# Mutational analysis of a minibinder against a DUF2135 domain protein

The target is a DUF2135 domain-containing protein from a Deltaproteobacteria bacterium. Its binding site combines hydrophobic helical surfaces with strands and loops bearing acidic, polar and aromatic side chains. The binder is a 64-residue, three-helix miniprotein.

Target sequence: MTAFAALLVWSHDTENTLASFGWKSKVVYPRRSRSSDGLEIRSTTPKTTISATLTWSLGDADVDLYTTQPDDETAWYQHVATSIGGRLDVENTQGFGPENYFLSSEEGDTVLPGTYTVRVHYYSDHLKTLGMPARAVQYRVVIIVNEGTPSERREFREGTLAVDDSGNATPGGSGPDWATVAEVNPASQ

Starting binder: RIQLNYEEVMKMAEEVKQLMRKAGFDPSDKDTVRRVMDEALEEARGDYDAVHALRLIKLAILLQ

Predicted starting complex, target first:
Amino acid sequence: MTAFAALLVWSHDTENTLASFGWKSKVVYPRRSRSSDGLEIRSTTPKTTISATLTWSLGDADVDLYTTQPDDETAWYQHVATSIGGRLDVENTQGFGPENYFLSSEEGDTVLPGTYTVRVHYYSDHLKTLGMPARAVQYRVVIIVNEGTPSERREFREGTLAVDDSGNATPGGSGPDWATVAEVNPASQ
Amino acid sequence: RIQLNYEEVMKMAEEVKQLMRKAGFDPSDKDTVRRVMDEALEEARGDYDAVHALRLIKLAILLQ
Repeated sequence: MTAFAALLVWSHDTENTLASFGWKSKVVYPRRSRSSDGLEIRSTTPKTTISATLTWSLGDADVDLYTTQPDDETAWYQHVATSIGGRLDVENTQGFGPENYFLSSEEGDTVLPGTYTVRVHYYSDHLKTLGMPARAVQYRVVIIVNEGTPSERREFREGTLAVDDSGNATPGGSGPDWATVAEVNPASQ
Repeated sequence: RIQLNYEEVMKMAEEVKQLMRKAGFDPSDKDTVRRVMDEALEEARGDYDAVHALRLIKLAILLQ
């Protein structure tokens, strides 16, 4: 199993026998060890100044999270770390999410004053790609602002995207495959 | 993310099945396909293009 799995590990490379996809096979041995997270006597996690957590109702579908910061820099799947320390984390491999944006002054990030705009984009209905009927997706976004402070807020948003990708997945994208979920300002709240 | 249409996914699915056969695995055994493809997905974590392609390929093989 491990040796075969290494044959399926992909990298983008035009020398691969799977040239139509740009992949190549390579042997990857299992990691023998990774840096220990260590047992930390304090078991607290850093509090967020802004976090946004996206989930959605379908397997075999991708909905992407976009957070545009007051300087117009956007965290998204092609730009997962911003200059102020905002970051996008995608942990799912099976659909349903989650996708997470984090920004934390407690971690030393630069929290710009102004409006943070949270958007979602229905990137792909995998069943439709394989010739099955198109599916609407229901999404939910939980936004936490100023966690662990007296001004902490939690905002909940949900909605439905009836169509997947219109051909523009950049932060400037628009149309029925997009939704603006929230506009939040941590400094005024 | 890499965009893939039906024909591209089905072509890659056939290539993956051939790689499985060469390695001694039966691509008609759905449990074997799930285990192999899930392992490949774990190795590809953080590479959104690879994960997207592998999820489509896994689904295409399992639906056959």

No binding measurements enter this analysis, and every structure and outcome is predicted. All mutations are in the binder, and each variant is built on and compared with the best design so far.

## 1. Arg1Met, Gln3Lys, His52Tyr and Arg55Lys

Together, Arg1Met, Gln3Lys, His52Tyr and Arg55Lys are predicted to strengthen binding. In the N-terminal loop, Met1 loses the salt bridge to target Asp64, while Lys3 gains a hydrogen bond to the backbone of target Tyr123. In helix 3, Tyr52 gives up a hydrogen bond to target Asp62 and lies against Tyr123 and Ser124, and Lys55 preserves the salt bridge to Asp62.

Closer engagement of target Tyr123 may outweigh the losses, although the pose shifts and no mutation is isolated. All four are carried forward.

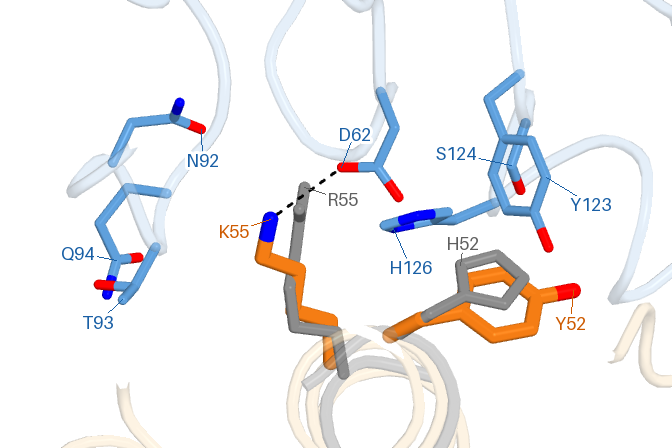
Arg55Lys and His52Tyr near target Asp62, Thr93, Tyr123 and His126, with old side chains gray, new ones orange and target residues blue. Dashes in these pictures mark polar contacts in a single prediction; a bond that most other predictions lack is treated as absent in the text.

## 2. Met1Arg and Tyr6Lys

The modeled complex suggests that Met1Arg with Tyr6Lys tightens binding. As the pose shifts, the restored Arg1 forms salt bridges with target Asp62 and Asp64. Lys6, in helix 1, retains tyrosine's contact with target Leu130 and adds a hydrogen bond to its backbone. Lysine plausibly suits this spot because its aliphatic stem can pack while its amine reaches a carbonyl. Both mutations are kept.

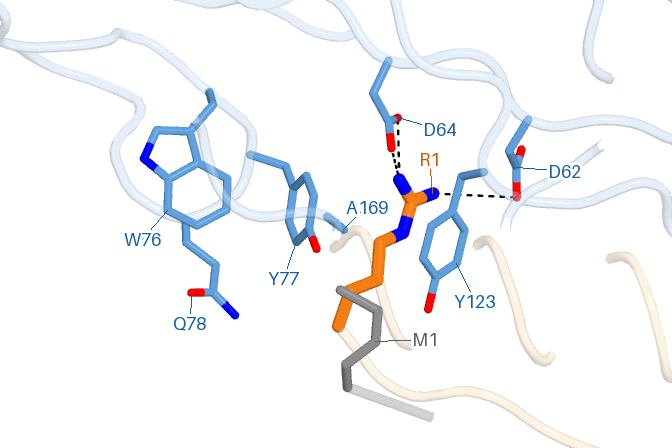
Met1Arg beside target Asp62, Asp64, Tyr77 and Tyr123.

## 3. Glu42Met and Ala60Arg

With Glu42Met and Ala60Arg, binding is expected to decrease. Position 42 in helix 2 only grazes target Thr93 with either side chain, and Arg60 in helix 3 touches target Leu130 as alanine does. The pose moves, however, separating binder Lys3 from target Tyr123 and breaking the salt bridge between binder Arg1 and target Asp62. These indirect losses may explain the decline, and the variant is discarded.

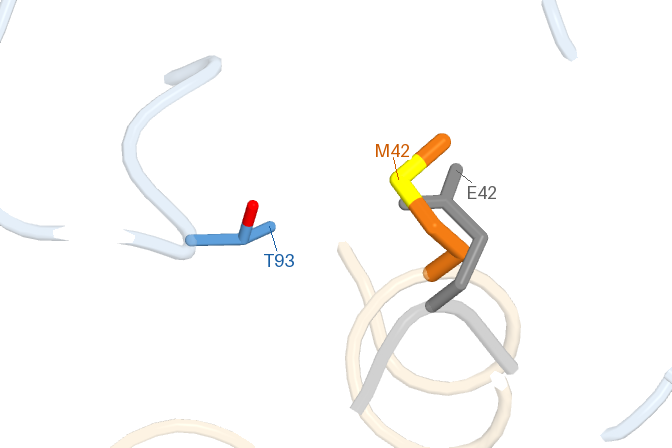
Glu42Met next to target Thr93.

## 4. Tyr48His and Ala53Ser

In silico, Tyr48His and Ala53Ser should raise affinity. Both lie in helix 3. Tyr48 rests on target Tyr77 and Val90, whereas His48 contacts Tyr77 and Tyr123 and hydrogen-bonds to Asp64. Ser53 loses alanine's contact with target Phe21, and binder Arg1 loses its salt bridges.

Histidine's compact, polar ring seems well matched to a carboxylate flanked by tyrosines, though its contribution cannot be separated from serine's. This variant becomes the best design so far.

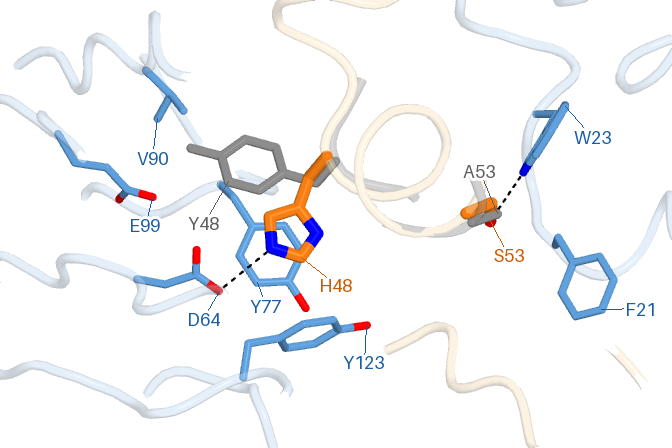
Tyr48His and Ala53Ser with target Phe21, Asp64, Tyr77, Val90 and Tyr123.

## 5. Met20Leu, Leu41Tyr, Leu54Pro and Leu59Met

With Met20Leu, Leu41Tyr, Leu54Pro and Leu59Met, the binder is predicted to bind far worse. The complex cannot be placed reliably, so the new contacts are unknown. Before mutation, Met20 in helix 1 contacts target Phe4, and Leu59 in helix 3 sits among target Asp60, His126, Leu127 and Leu130; Leu41 and Leu54 are peripheral. Proline lacks a backbone NH and could disrupt helix 3, making it one plausible cause. None of the mutations is kept.

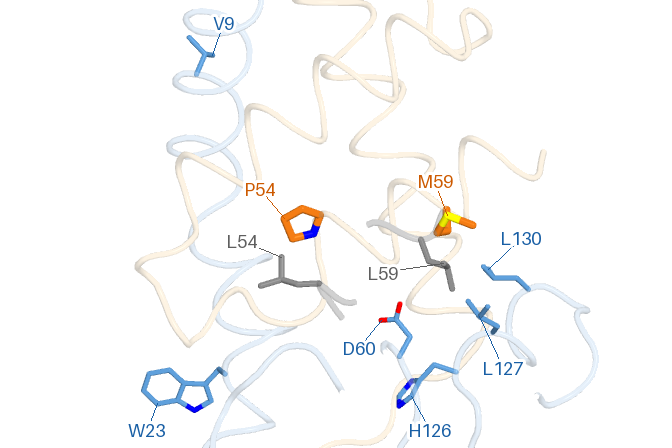
Leu59Met and Leu54Pro with target Trp23, Asp60, His126, Leu127 and Leu130.

## 6. Met12Gly, Glu15Asp, Met20Arg and Phe25Leu

The combination of Met12Gly, Glu15Asp, Met20Arg and Phe25Leu is predicted to weaken binding greatly. Met12 and Met20 in helix 1 cover target Phe21 and Phe4, respectively, and Phe25 in the following loop meets target Met1. Their replacements hold no stable contact, while position 15 remains marginal. The pose shifts and binder Lys3 leaves target Tyr123. Lost hydrophobic packing probably contributes, and glycine may also destabilize the helix. The variant is dropped.

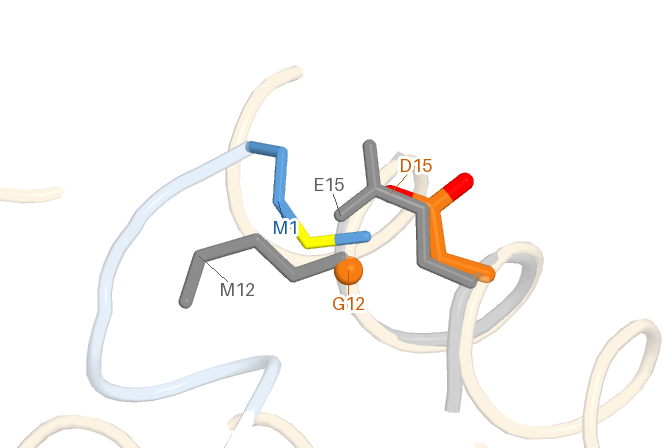
Glu15Asp and Met12Gly with target Met1, the old binder superimposed on the new pose.

## 7. Glu39Asp and Tyr52Gln

Modeling suggests that Glu39Asp with Tyr52Gln loosens binding considerably. In helix 2, the shorter Asp39 still touches target Met1 but loses glutamate's hydrogen bond to the Thr2 backbone. Gln52 gains hydrogen bonds to target Asp62 and His126 but leaves Ser124, and binder Ile2 loses its backbone hydrogen bond to target Tyr123. The new polar contacts may be a poor exchange for an aromatic ring and these backbone links. Neither mutation is retained.

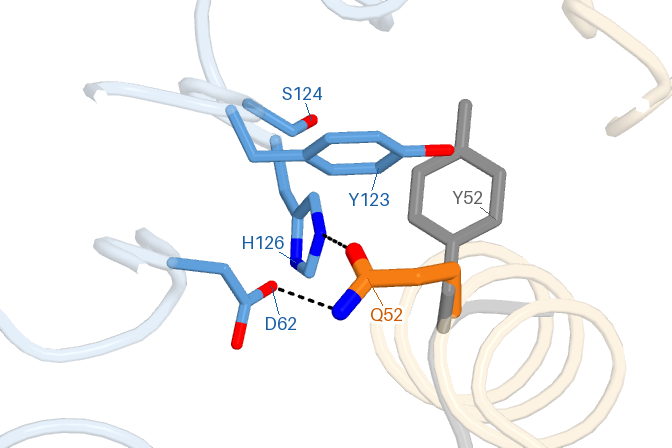
Tyr52Gln among target Asp62, Tyr123, Ser124 and His126.

## 8. Lys3Pro, Leu4Glu, Glu15Gln and Glu39Gly

Once Lys3Pro, Leu4Glu, Glu15Gln and Glu39Gly are introduced, binding is expected to fall. Pro3 loses the hold on target Tyr123, Glu4 abandons leucine's contact with target Phe21, and Gly39 releases target Met1 and Thr2. Gln15 only brushes the surface. In the shifted pose, binder Ile2 also loses its hydrogen bond to target Tyr123, so a loosened N-terminal loop is a likely factor. The best design so far stands.

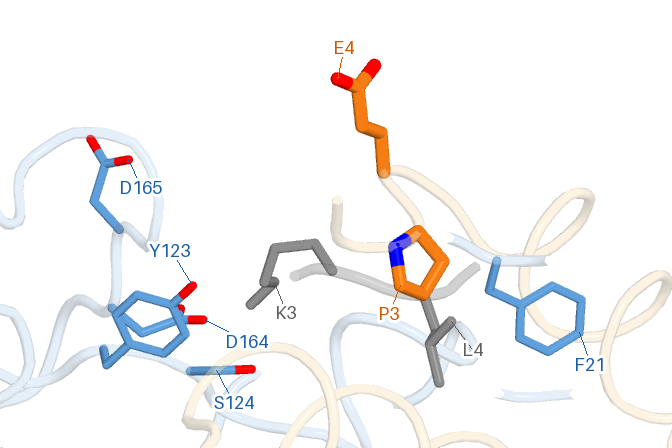
Lys3Pro and Leu4Glu near target Phe21, Tyr123 and Ser124.

## 9. Leu19Val and Leu59Met

In silico, Leu19Val and Leu59Met should lower affinity sharply. The pose changes, and position 19 in helix 1 moves from target Leu8 to Leu7 and Trp10. Met59 only skims target Asp60, Leu127 and Leu130, and no longer meets His126. A flexible, unbranched chain may fill this hollow less well than leucine. The pair is set aside.

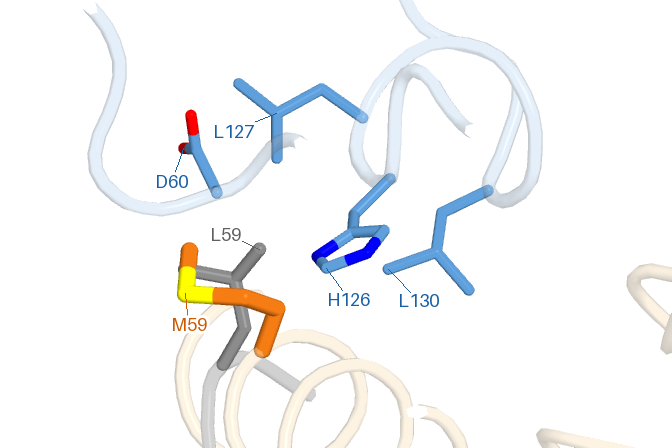
Leu59Met facing target Asp60, His126, Leu127 and Leu130.

## 10. Glu39Arg and Ala60Arg

With Glu39Arg and Ala60Arg, the modeled binder ends up binding much worse. The charge reversal at position 39 removes its contacts with target Met1 and Thr2, consistent with arginine's inability to accept a hydrogen bond from a backbone NH. Arg60 again touches target Leu130, but the pose shifts, and binder Lys3 and Lys6 lose their hydrogen bonds to the target backbone. Either arginine could be responsible, and neither is kept.

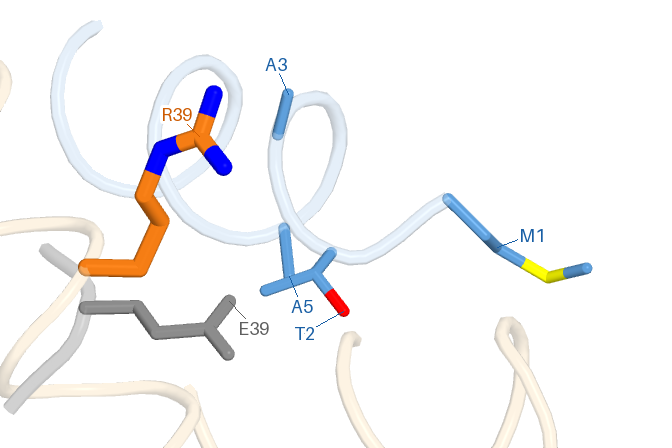
Glu39Arg near target Met1, Thr2, Ala3 and Ala5.

## 11. Glu39Gln and Leu59Ile

Glu39Gln and Leu59Ile are predicted to leave binding about unchanged. Gln39 loses the hydrogen bond to target Thr2 but contacts Met1 and Ala5, suggesting that neither the charge nor that bond is essential. Ile59 preserves leucine's packing against target Asp60, His126, Leu127 and Leu130, so another branched aliphatic residue appears acceptable. The best design so far is retained.

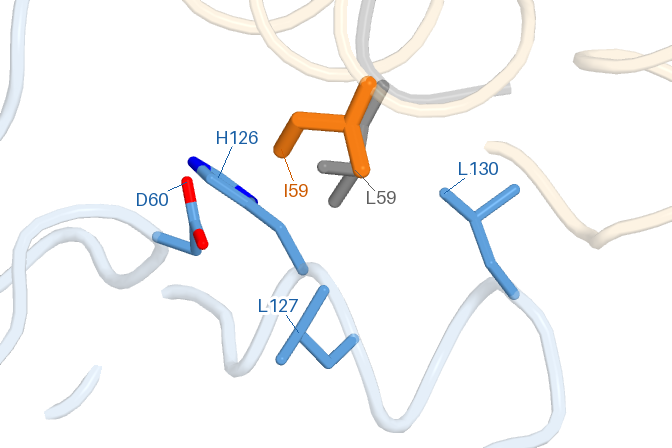
Leu59Ile facing target Asp60, His126, Leu127 and Leu130.

## 12. Leu19Thr and Leu54Phe

The modeled complex suggests that Leu19Thr with Leu54Phe makes little difference to binding. As the pose shifts, Thr19 exchanges target Leu8 for Trp10, which binder Val16 also reaches. Position 54 stays peripheral, grazing target Trp10 instead of Trp23. Because threonine resembles valine in shape, this result points tentatively to Leu59Met as the larger liability in variant 9. The pair is not adopted.

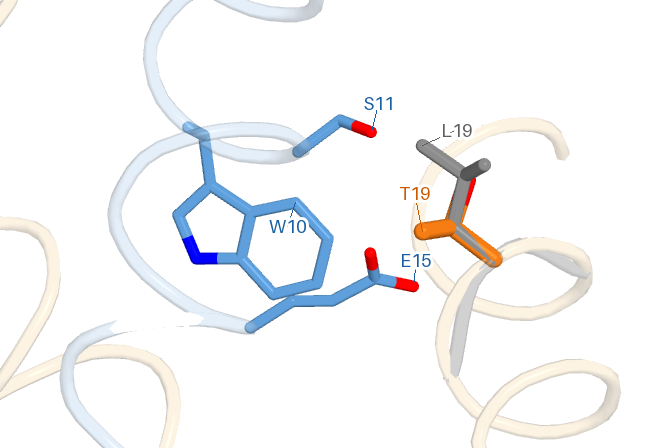
Leu19Thr near target Trp10, Ser11 and Glu15, the old binder superimposed on the new pose.

## 13. His48Leu and Val51Thr

With His48Leu and Val51Thr, binding is expected to decrease steeply. Leu48 contacts target Tyr77 and Val90, as the original tyrosine does, but cannot hydrogen-bond to Asp64. Thr51, also in helix 3, loses a faint contact with target Thr93. Binder Arg1 regains its salt bridge to target Asp64, while binder Lys3 detaches from target Tyr123. Alongside variant 4, this suggests that histidine is the preferable partner for that aspartate. The variant is discarded.

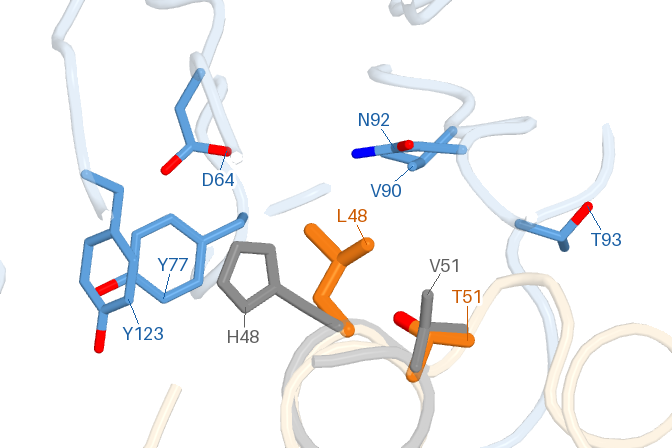
His48Leu and Val51Thr with target Asp64, Tyr77, Val90, Thr93 and Tyr123.

## 14. Lys6Asp and Asp47Glu

In silico, Lys6Asp and Asp47Glu should reduce affinity markedly. No reliable binding geometry emerges. Before mutation, Lys6 engages target Leu130, and Asp47, in the loop preceding helix 3, touches target Lys26. Aspartate is short and cannot donate a hydrogen bond to a carbonyl, making position 6 the likelier cause, although this remains an inference. Both mutations are dropped.

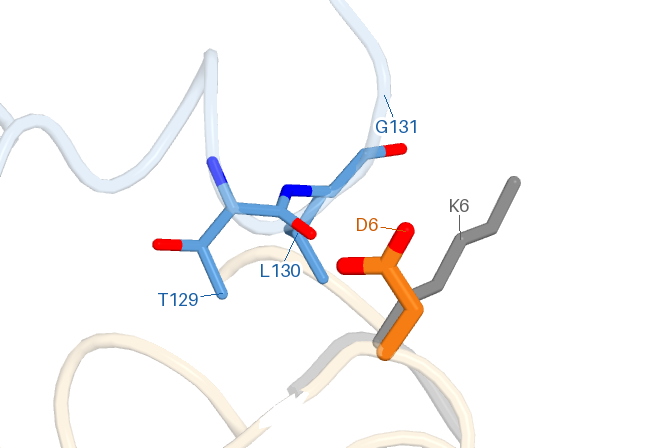
Lys6Asp near target Thr129, Leu130 and Gly131, the variant superimposed on the earlier design's pose.

## 15. Lys6Tyr and Glu8Lys

With Lys6Tyr and Glu8Lys, the binder is predicted to bind far worse. Tyr6 still rests on target Leu130 but lacks the hydrogen bond to its backbone, and binder Lys3 loses target Tyr123. Position 8 in helix 1 has no stable target contact before or after, so the contacts leave its role unexplained. The result agrees with variants 2 and 14 in favoring lysine at position 6. This pair is not kept.

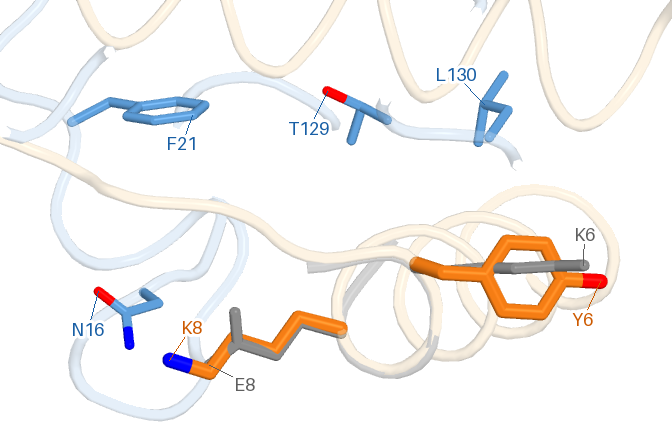
Lys6Tyr and Glu8Lys with target Asn16, Phe21, Thr129 and Leu130.

## Final design and target preferences

Variant 4 is the best design overall, with a confidently modeled interface and far better predicted binding than the starting binder. It carries Gln3Lys, Tyr6Lys, Tyr48His, His52Tyr, Ala53Ser and Arg55Lys.

Final binder: RIKLNKEEVMKMAEEVKQLMRKAGFDPSDKDTVRRVMDEALEEARGDHDAVYSLKLIKLAILLQ

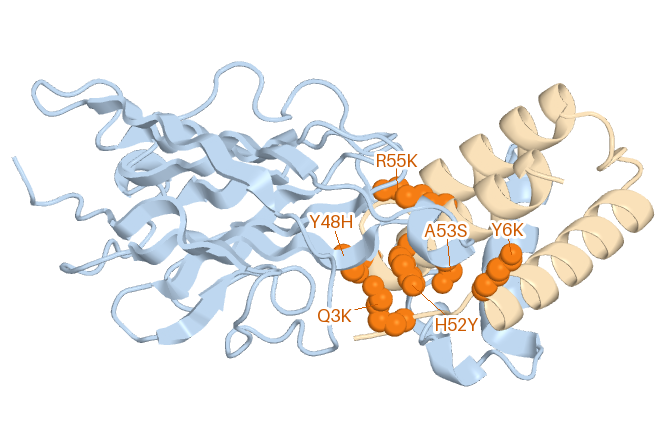
The final complex, with the target pale blue, the binder pale orange and side chains that differ from the start as orange spheres.

Because the mutations occur in groups, preferences at single positions are inferences. The predictions favor a binder that holds the target backbone at Tyr123, through Ile2 and Lys3, and at Leu130, through Lys6. Every variant that loses one of these hydrogen bonds is predicted to bind worse.

Along helix 3, they favor histidine at 48 for target Asp64, an aromatic ring at 52 against target Tyr123, a positive charge at 55 for target Asp62, and leucine or isoleucine at 59 beside target Leu127 and Leu130. They also favor hydrophobic side chains at binder positions 4, 12, 20 and 25 to cover target Phe21, Phe4 and Met1, with glutamate or glutamine at 39.

The modeled results argue against methionine at 59, arginine at 60, aspartate or tyrosine at 6, and short or positive residues at 39. They likewise disfavor proline in the N-terminal loop or helix 3, and glycine or charged residues in place of the hydrophobic contacts.